# Substitutions in a minibinder against UPF0102 protein ACD_49C00034G0005

The target is UPF0102 protein ACD_49C00034G0005, from an uncultured bacterium.

Target sequence: MLSNKNDPSCHFERSEKSISNKKTWDRWELIAIYFLQKKWYKIIDSNYKISGGEVDIIANFNWKTIFIEVKYRKNLSHGIPEESLSKTKKKNILKVIKYYILKNKIKEEDIRFEFIAITEVNEKAKINHFKDVEL

Starting binder: QESYTISKKTLRLLAPLLQMRPKLMQDLKENKGKGSKEAKREAKKLMSLSKPEMKDFDAALFNSSDEAEEAIEAAAKKLESASEKLKRLLAQ

Co-folded model of the target and the binder:
């Protein structure tokens, strides 16, 4: 009995949509990483995940550890960084940050949170980098 | 706050180009030590090509011109062709 052949209905469309959404998000993270590297950020990790939270990018810049979230929005999604992140998302990011700095013995004064928004409007794409965002 | 504006076409071309290197690294990791002599040669060539061509990416981000888009498209085509050839060789 062949397991993969016996489950064909979900592999084609639903799996492809899930994978496509994941690929789109990874794609935008790579663009953000390229942008950060041009600005002399040193990328330490990406898609850093613990139980209860995830941060898209961890980097070093100017002796600080920088945690960066990347968000892609199609069409006119407007908002300042704080309005772009739900209270629950901010809480989960803080869990990751606390875990990471404790594990790596990093001082809270030596960290920063940043946000990168990639927005498509008409035939243009805007890449906004918000530094030193409060959580 | 820093901001960059590029064409939607440039964004859509740049994204898959940037995905090629980590995808290549993952494929090579999964198949390390395997494959023919030809596959090993092609992988070595592709690793050399897959490092970001910073000049091409800079042109796309800073110039937002038809020339920048042509350069990105050419680089993406070259890397995609080499990646496809390597995948065929590793699947044998």

All structures and effects described here come from comparing computed models, and none has been measured.

## The binder's strand and neighboring helices

The first mutant has histidine in place of Arg12 and leucine in place of Ala71. Binder Arg12 forms a salt bridge with target Glu120 but lies near target Lys74; Ala71 makes no steady contact. The prediction is that the pair strengthens binding. His12 hydrogen-bonds to Glu120 and packs against it, perhaps keeping a polar partner while easing repulsion from Lys74. Leu71 stays off the interface, though its contribution cannot be separated. This mutant becomes the parent sequence.

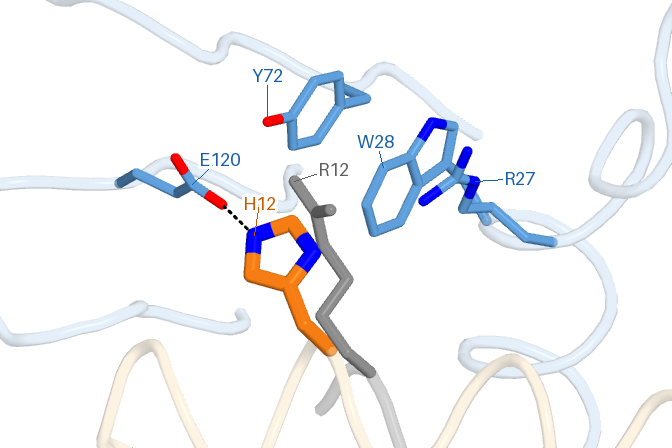
Histidine (new, orange) in place of Arg12 (old, gray), with target Arg27, Trp28, Tyr72 and Glu120 (blue). Only one of the repeated predictions is pictured each time, with dashes for its possible hydrogen bonds; the text counts only contacts that most of the models share.

Next come histidine in place of Gln1, which rests on target Phe130, and tyrosine in place of Phe57, which lies against target Tyr34. Probably, by the models, the binder holds just as tightly. His1 adds a hydrogen bond to target Asn128, while Tyr57 only grazes Tyr34, so small gains and losses may cancel. The parent sequence stays.

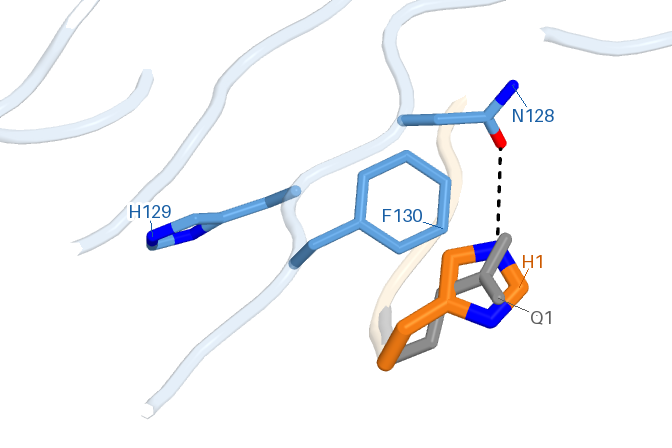
Histidine in place of Gln1, near target Asn128, His129 and Phe130.

Another mutant has glutamine in place of Ser7 and tyrosine in place of Asp58. Ser7 skims target residues 123 to 125, while Asp58 hydrogen-bonds to target Tyr34 and pairs with target Lys38. Against the target, this makes for a worse predicted binder, and it is dropped. No reliable pose emerges, but losing the carboxylate that serves both partners is a plausible cause.

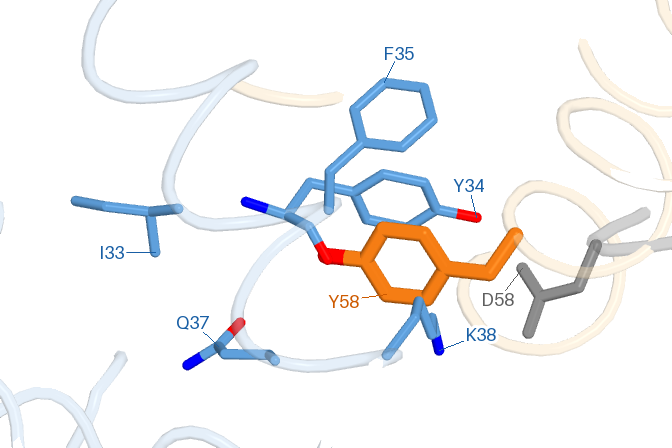
Tyrosine in place of Asp58, overlaid on the earlier pose near target Tyr34, Phe35 and Lys38.

## Along the first helix

Glutamate in place of Gln19 comes with isoleucine in place of Met25. Gln19 hydrogen-bonds to the backbone of target Trp25 and touches target Leu30; Met25 has no steady partner. Predicted target engagement is comparable to that of the parent sequence, which is retained. Glu19 trades the hydrogen bond for a salt bridge with target Arg27, apparently an even exchange, and Ile25 just brushes target Ser20.

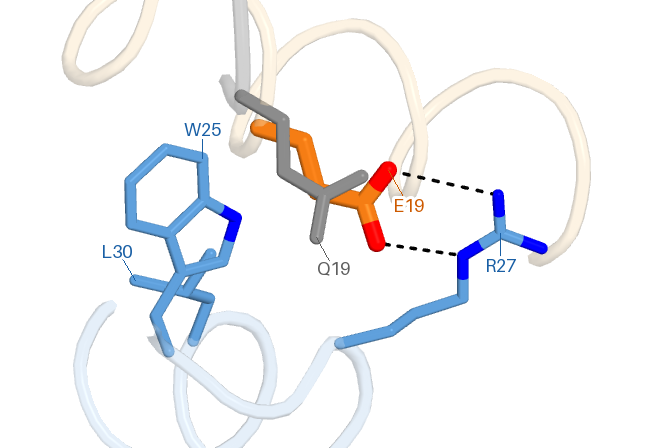
Glutamate in place of Gln19 near target Trp25, Arg27 and Leu30, with the old binder overlaid on the new pose.

Now consider phenylalanine in place of Leu11, arginine in place of Pro22 and glutamate in place of Lys29. Of these, only Leu11 engages the target, nestling among its Trp28, Ile31, Ile118, Glu120 and Ala125. The computed result is likely a wash, and nothing is kept. Phe11 holds those contacts and reaches target Tyr72, suggesting room for a larger nonpolar group. Arg22 meets target Lys23 and Trp25, and Glu29 touches target Lys17, but binder Lys8 and Gln19 each lose a contact.

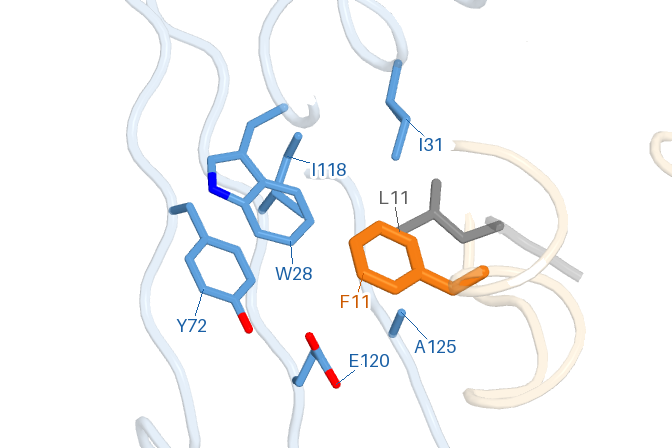
Phenylalanine in place of Leu11, among target Trp28, Ile31, Tyr72, Ile118, Glu120 and Ala125.

The next mutant has threonine in place of Lys8, tyrosine in place of Leu11 and serine in place of Phe57. Lys8 lies along target Glu120, Asn122 and Glu123, Leu11 fills its pocket, and Phe57 meets target Tyr34. For this variant, the interface is predicted to bind far worse, and it is discarded. Without a dependable pose the cause is uncertain: a buried hydroxyl at position 11 could be costly, as could shortening either of the other side chains.

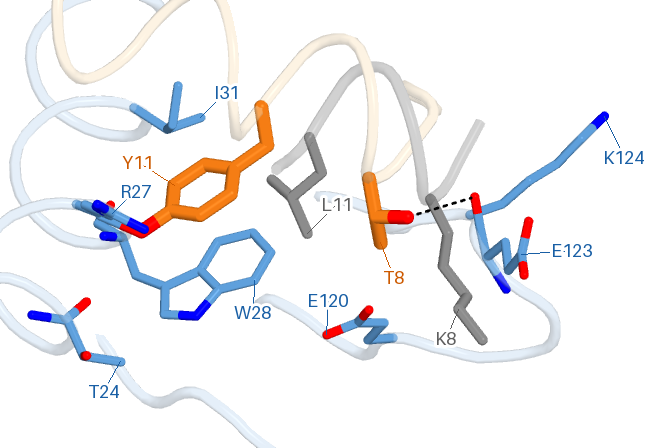
Threonine in place of Lys8 and tyrosine in place of Leu11, near target Trp28, Ile31, Glu120 and Glu123.

Glutamate in place of Gln19, the binder's link to target Trp25 and Leu30, returns with phenylalanine in place of Met47, which has no steady contact. The expectation is that binding is unchanged, so the parent sequence stands. Glu19 again pairs with target Arg27, and Phe47 stays clear of the target. The salt bridge again seems only to replace the lost hydrogen bond.

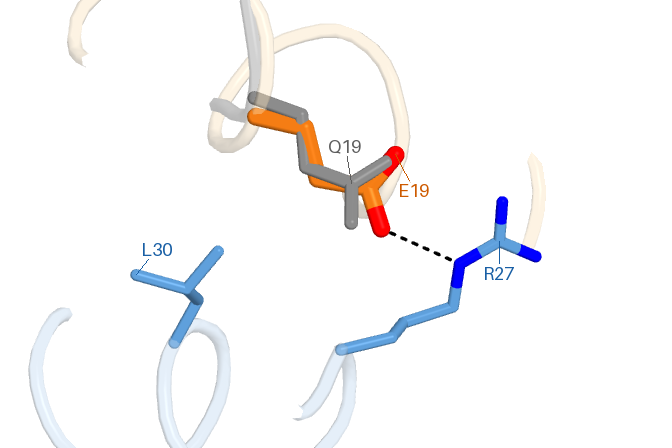
Glutamate in place of Gln19 near target Arg27 and Leu30, with the old binder overlaid on the new pose.

Threonine in place of Ser7, which lightly touches the target, is combined with lysine in place of Leu18, which sits against target Leu30, Ile31 and Tyr34. In the models, this probably leaves the binder holding far less tightly, and it is set aside. No trustworthy pose results. A charge on that hydrophobic patch is the likelier cause, although both mutants that alter Ser7 fare poorly.

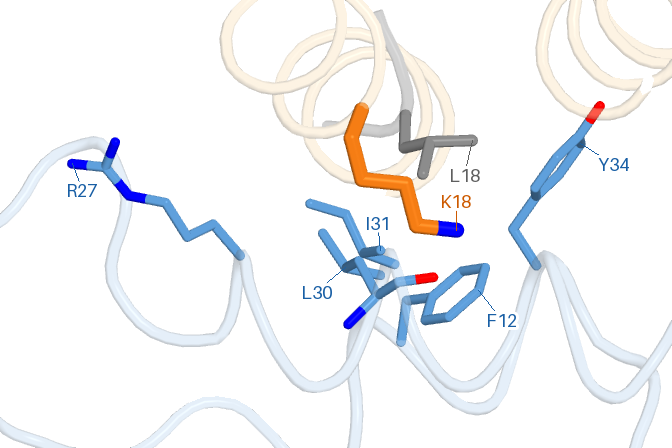
Lysine in place of Leu18, overlaid on the earlier pose near target Leu30, Ile31 and Tyr34.

## The ends of the first helix and the second helix

Methionine in place of Pro22 is paired with glutamate in place of Lys40; neither original residue has a steady target contact. Against the target, these make for a better predicted binder. Met22 packs against target Ile19, Ser20, Trp25 and Leu30, while Glu40 stays off the interface. A flexible nonpolar side chain plausibly suits this patch, and removing proline may steady the helix, although the earlier mutant with arginine here brings no net gain. Both substitutions enter the parent sequence.

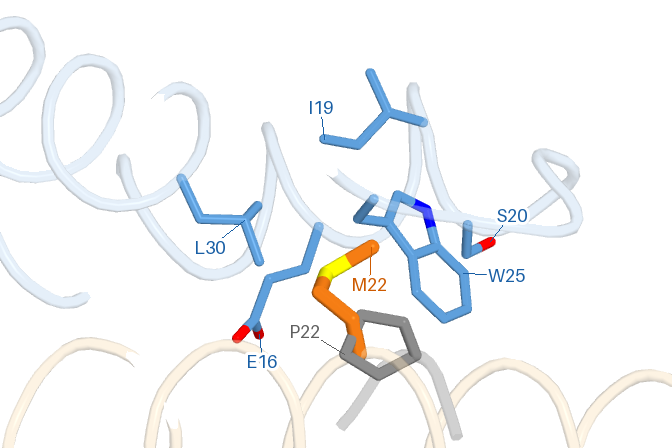
Methionine in place of Pro22 near target Ile19, Ser20, Trp25 and Leu30, with the old binder overlaid on the new pose.

Histidine in place of Lys8 accompanies tyrosine in place of Asp58. Lys8 contacts the target from Glu120 to Glu123, and Asp58 links target Tyr34 and Lys38. Predicted engagement is greatly reduced relative to the parent sequence, which remains. His8 hydrogen-bonds to Glu120 but loses the bond to target Asn122. Tyr58 leans on target Phe12 and Tyr34 without either of aspartate's polar interactions. Both Tyr58 mutants fall back, which implicates that substitution without isolating it.

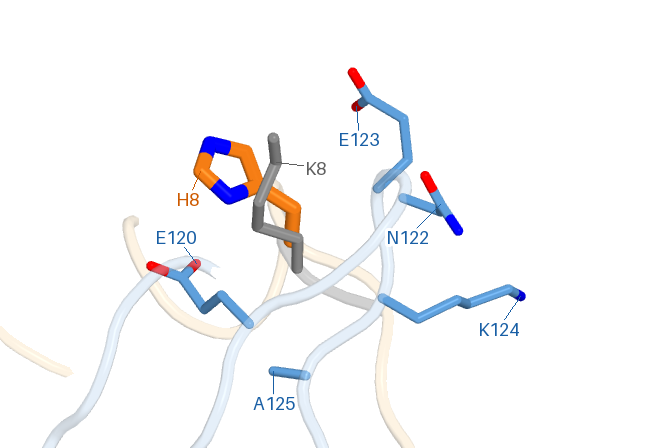
Histidine in place of Lys8, beside target Glu120, Asn122 and Glu123.

The following mutant has glutamate in place of both Gln26 and Asp27. Gln26 touches target Trp25 and hydrogen-bonds to the backbone of target Lys22; Asp27 has no steady partner. The modelled effect is likely negligible, and neither is adopted. Glu26 keeps the Trp25 contact without the hydrogen bond, suggesting that this bond matters little, and Glu27 finds no partner.

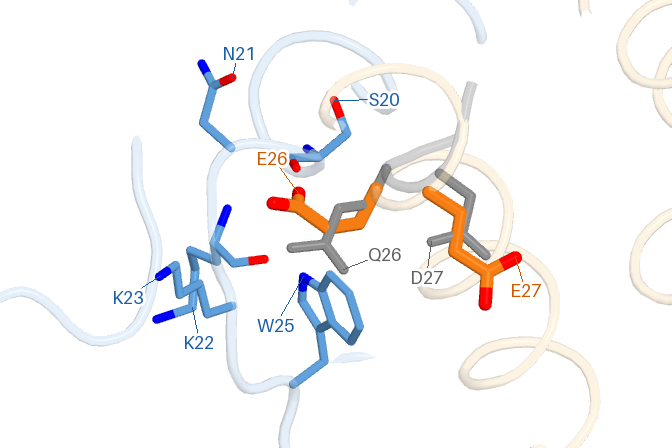
Glutamate in place of Gln26 and Asp27, near target Lys22, Lys23 and Trp25.

Next are methionine in place of Lys29, which touches target Asn21, and valine in place of Ala43, which has no steady contact. For this variant, the interface is predicted to bind better. Met29 packs on target Lys17, binder Arg21 reaches target Phe12, and binder Gln26 hydrogen-bonds to the backbone of target Ser20. Removing a positive charge near this lysine-rich stretch may help, while Val43 could act only indirectly. Both are carried forward.

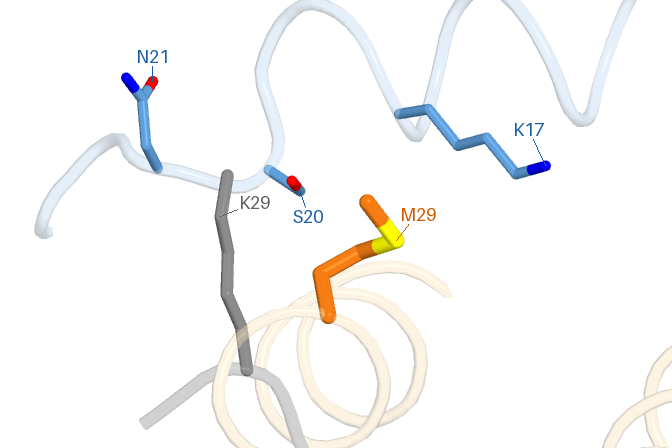
Methionine in place of Lys29, near target Lys17, Ser20 and Asn21.

Another mutant combines aspartate in place of Pro16, arginine in place of Lys44 and valine in place of Leu49. Pro16 grazes target Arg27, Lys44 pairs with target Glu13 near target Lys17, and Leu49 skims target Ser9. The prediction is that these greatly strengthen binding. Asp16 forms a salt bridge with Arg27, whereas Arg44 and Val49 make no steady contact. The new charge pair and the removal of a helical proline offer a reasonable explanation, though no mutant tests Asp16 alone. All three join the parent sequence.

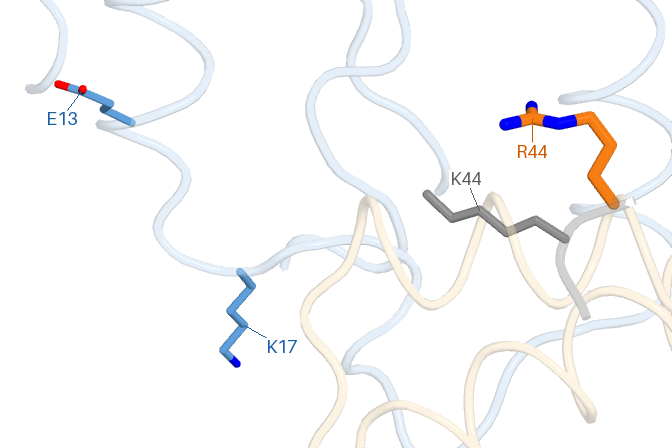
Arginine in place of Lys44, with target Glu13 and Lys17.

## The rim and the surface around target Tyr34

Isoleucine in place of Glu30 comes with aspartate in place of Glu69. Glu30 brushes target Ser20 and Asn21, and Glu69 pairs with target Lys124. Probably, as modelled, the binder now holds less tightly, so the parent sequence stays. Asp69 keeps the salt bridge and Ile30 has no steady contact; these small changes do not explain the decline.

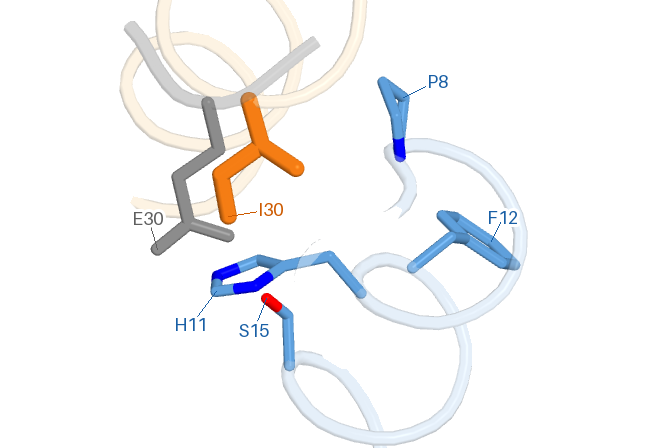
Isoleucine in place of Glu30 near target Pro8, His11, Phe12 and Ser15, with the old binder overlaid on the new pose.

Consider leucine in place of Glu2, threonine in place of Met54 and asparagine in place of Phe62. Glu2 forms salt bridges with target Lys39 and Lys131, Met54 touches target Tyr34, and Phe62 covers target Tyr34, Phe35 and Lys38. Against the target, this makes for a far worse predicted binder, which is dropped. Leu2 keeps its backbone bond to target His129 but cannot pair with lysine, and Thr54 and Asn62 lose contact. Lost charge pairing and lost nonpolar cover may both contribute.

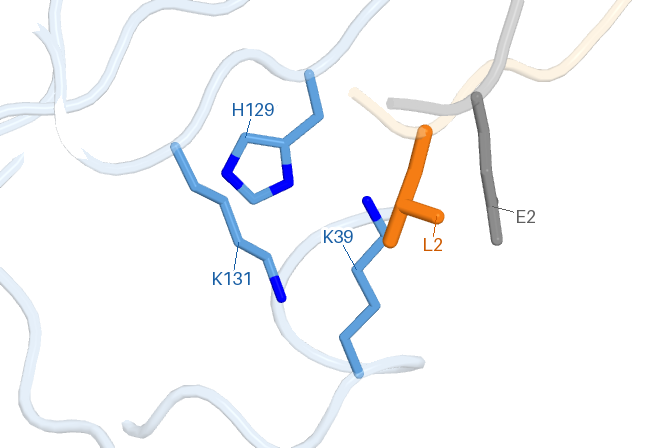
Leucine in place of Glu2, near target Lys39, His129 and Lys131.

Isoleucine in place of Phe57, now only lightly touching target Tyr34, is joined by glycine in place of Leu61, which lies on target Tyr34 and Phe35. Computed engagement is sharply reduced relative to the parent sequence, and neither is kept. Ile57 still grazes Tyr34, but Gly61 makes no contact and binder Phe62 slips off Tyr34. Glycine probably uncovers the aromatic patch and loosens the helix.

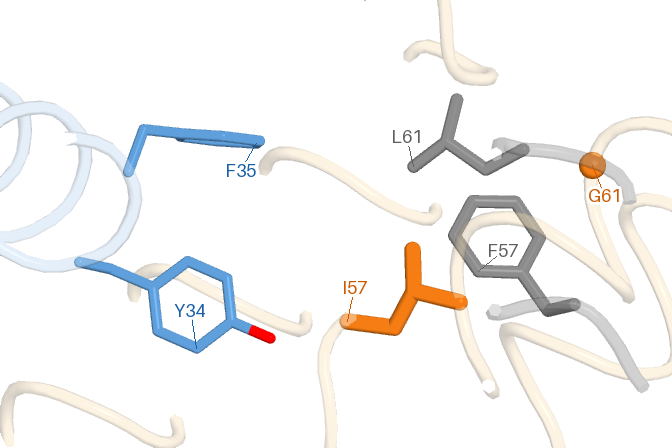
Glycine in place of Leu61 and isoleucine in place of Phe57, beside target Tyr34 and Phe35.

The next mutant has arginine in place of Lys23, which rests on target Trp25, and glutamine in place of Glu69, the partner of target Lys124. The predicted result is likely a wash, leaving the parent sequence in place. Arg23 loses its contact and Gln69 only skims Lys124, so both peripheral interactions appear dispensable.

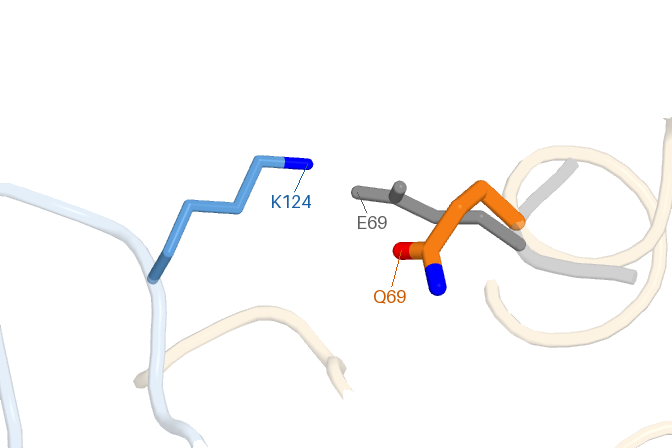
Glutamine in place of Glu69, beside target Lys124.

Glutamate in place of both Gln19 and Lys23 is combined with lysine in place of Arg88. Gln19 now hydrogen-bonds to target Arg27 and touches target Leu30, Lys23 rests on target Trp25, and Arg88 has no steady contact. For this variant, the interface is predicted to bind far worse, and it is discarded. Glu19 pairs with Arg27 but leaves Leu30, Glu23 stays on Trp25, and binder His12 loses a hydrogen bond to Arg27. Since Glu19 is tolerated in earlier mutants, the trouble may be crowded negative charge, with Asp16 and Glu23 now on the same helical face.

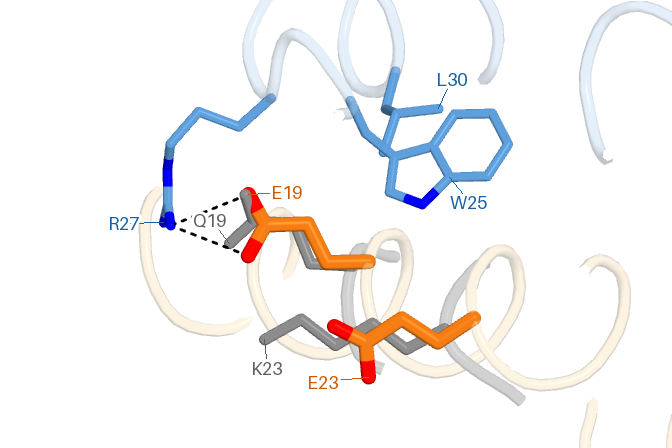
Glutamate in place of Gln19 and Lys23, near target Trp25, Arg27 and Leu30.

## The whole interface

The best design carries His12, Asp16, Met22, Met29, Glu40, Val43, Arg44, Val49 and Leu71. Its interface is modelled with confidence, and it is predicted to bind far better than the starting binder.

Final sequence: QESYTISKKTLHLLADLLQMRMKLMQDLMENKGKGSKEAEREVRKLMSVSKPEMKDFDAALFNSSDEAEELIEAAAKKLESASEKLKRLLAQ

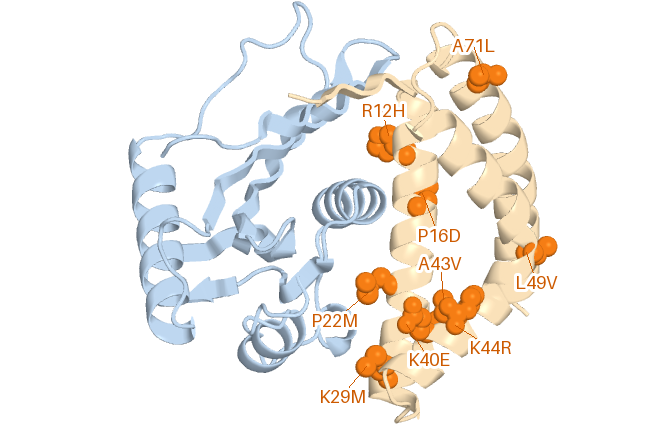
The final complex, with the target pale blue, the binder pale orange and the substituted side chains as orange spheres.

The predictions favor a binder whose strand pairs through its backbone with target Ala125, Ile127 and His129, with an acidic residue at position 2 facing target Lys39 and Lys131. Along the first helix, they favor leucine or phenylalanine at 11 beside target Trp28 and Ile31, leucine at 18 on target Leu30, Ile31 and Tyr34, and methionine at 22 by target Trp25. The favored polar partners are Lys8 and His12 near target Glu120, and Asp16 with a neutral Gln19 at target Arg27. On the second helix, bulky nonpolar residues at 54, 61 and 62 cover target Tyr34 and its neighbors, while Asp58 links it to target Lys38.

Because substitutions come in groups, these assignments remain inferences. The models argue against putting charged or polar groups into the hydrophobic contacts, shrinking the side chains over target Tyr34, replacing binder Asp58 with an aromatic ring, and clustering acidic residues around target Arg27.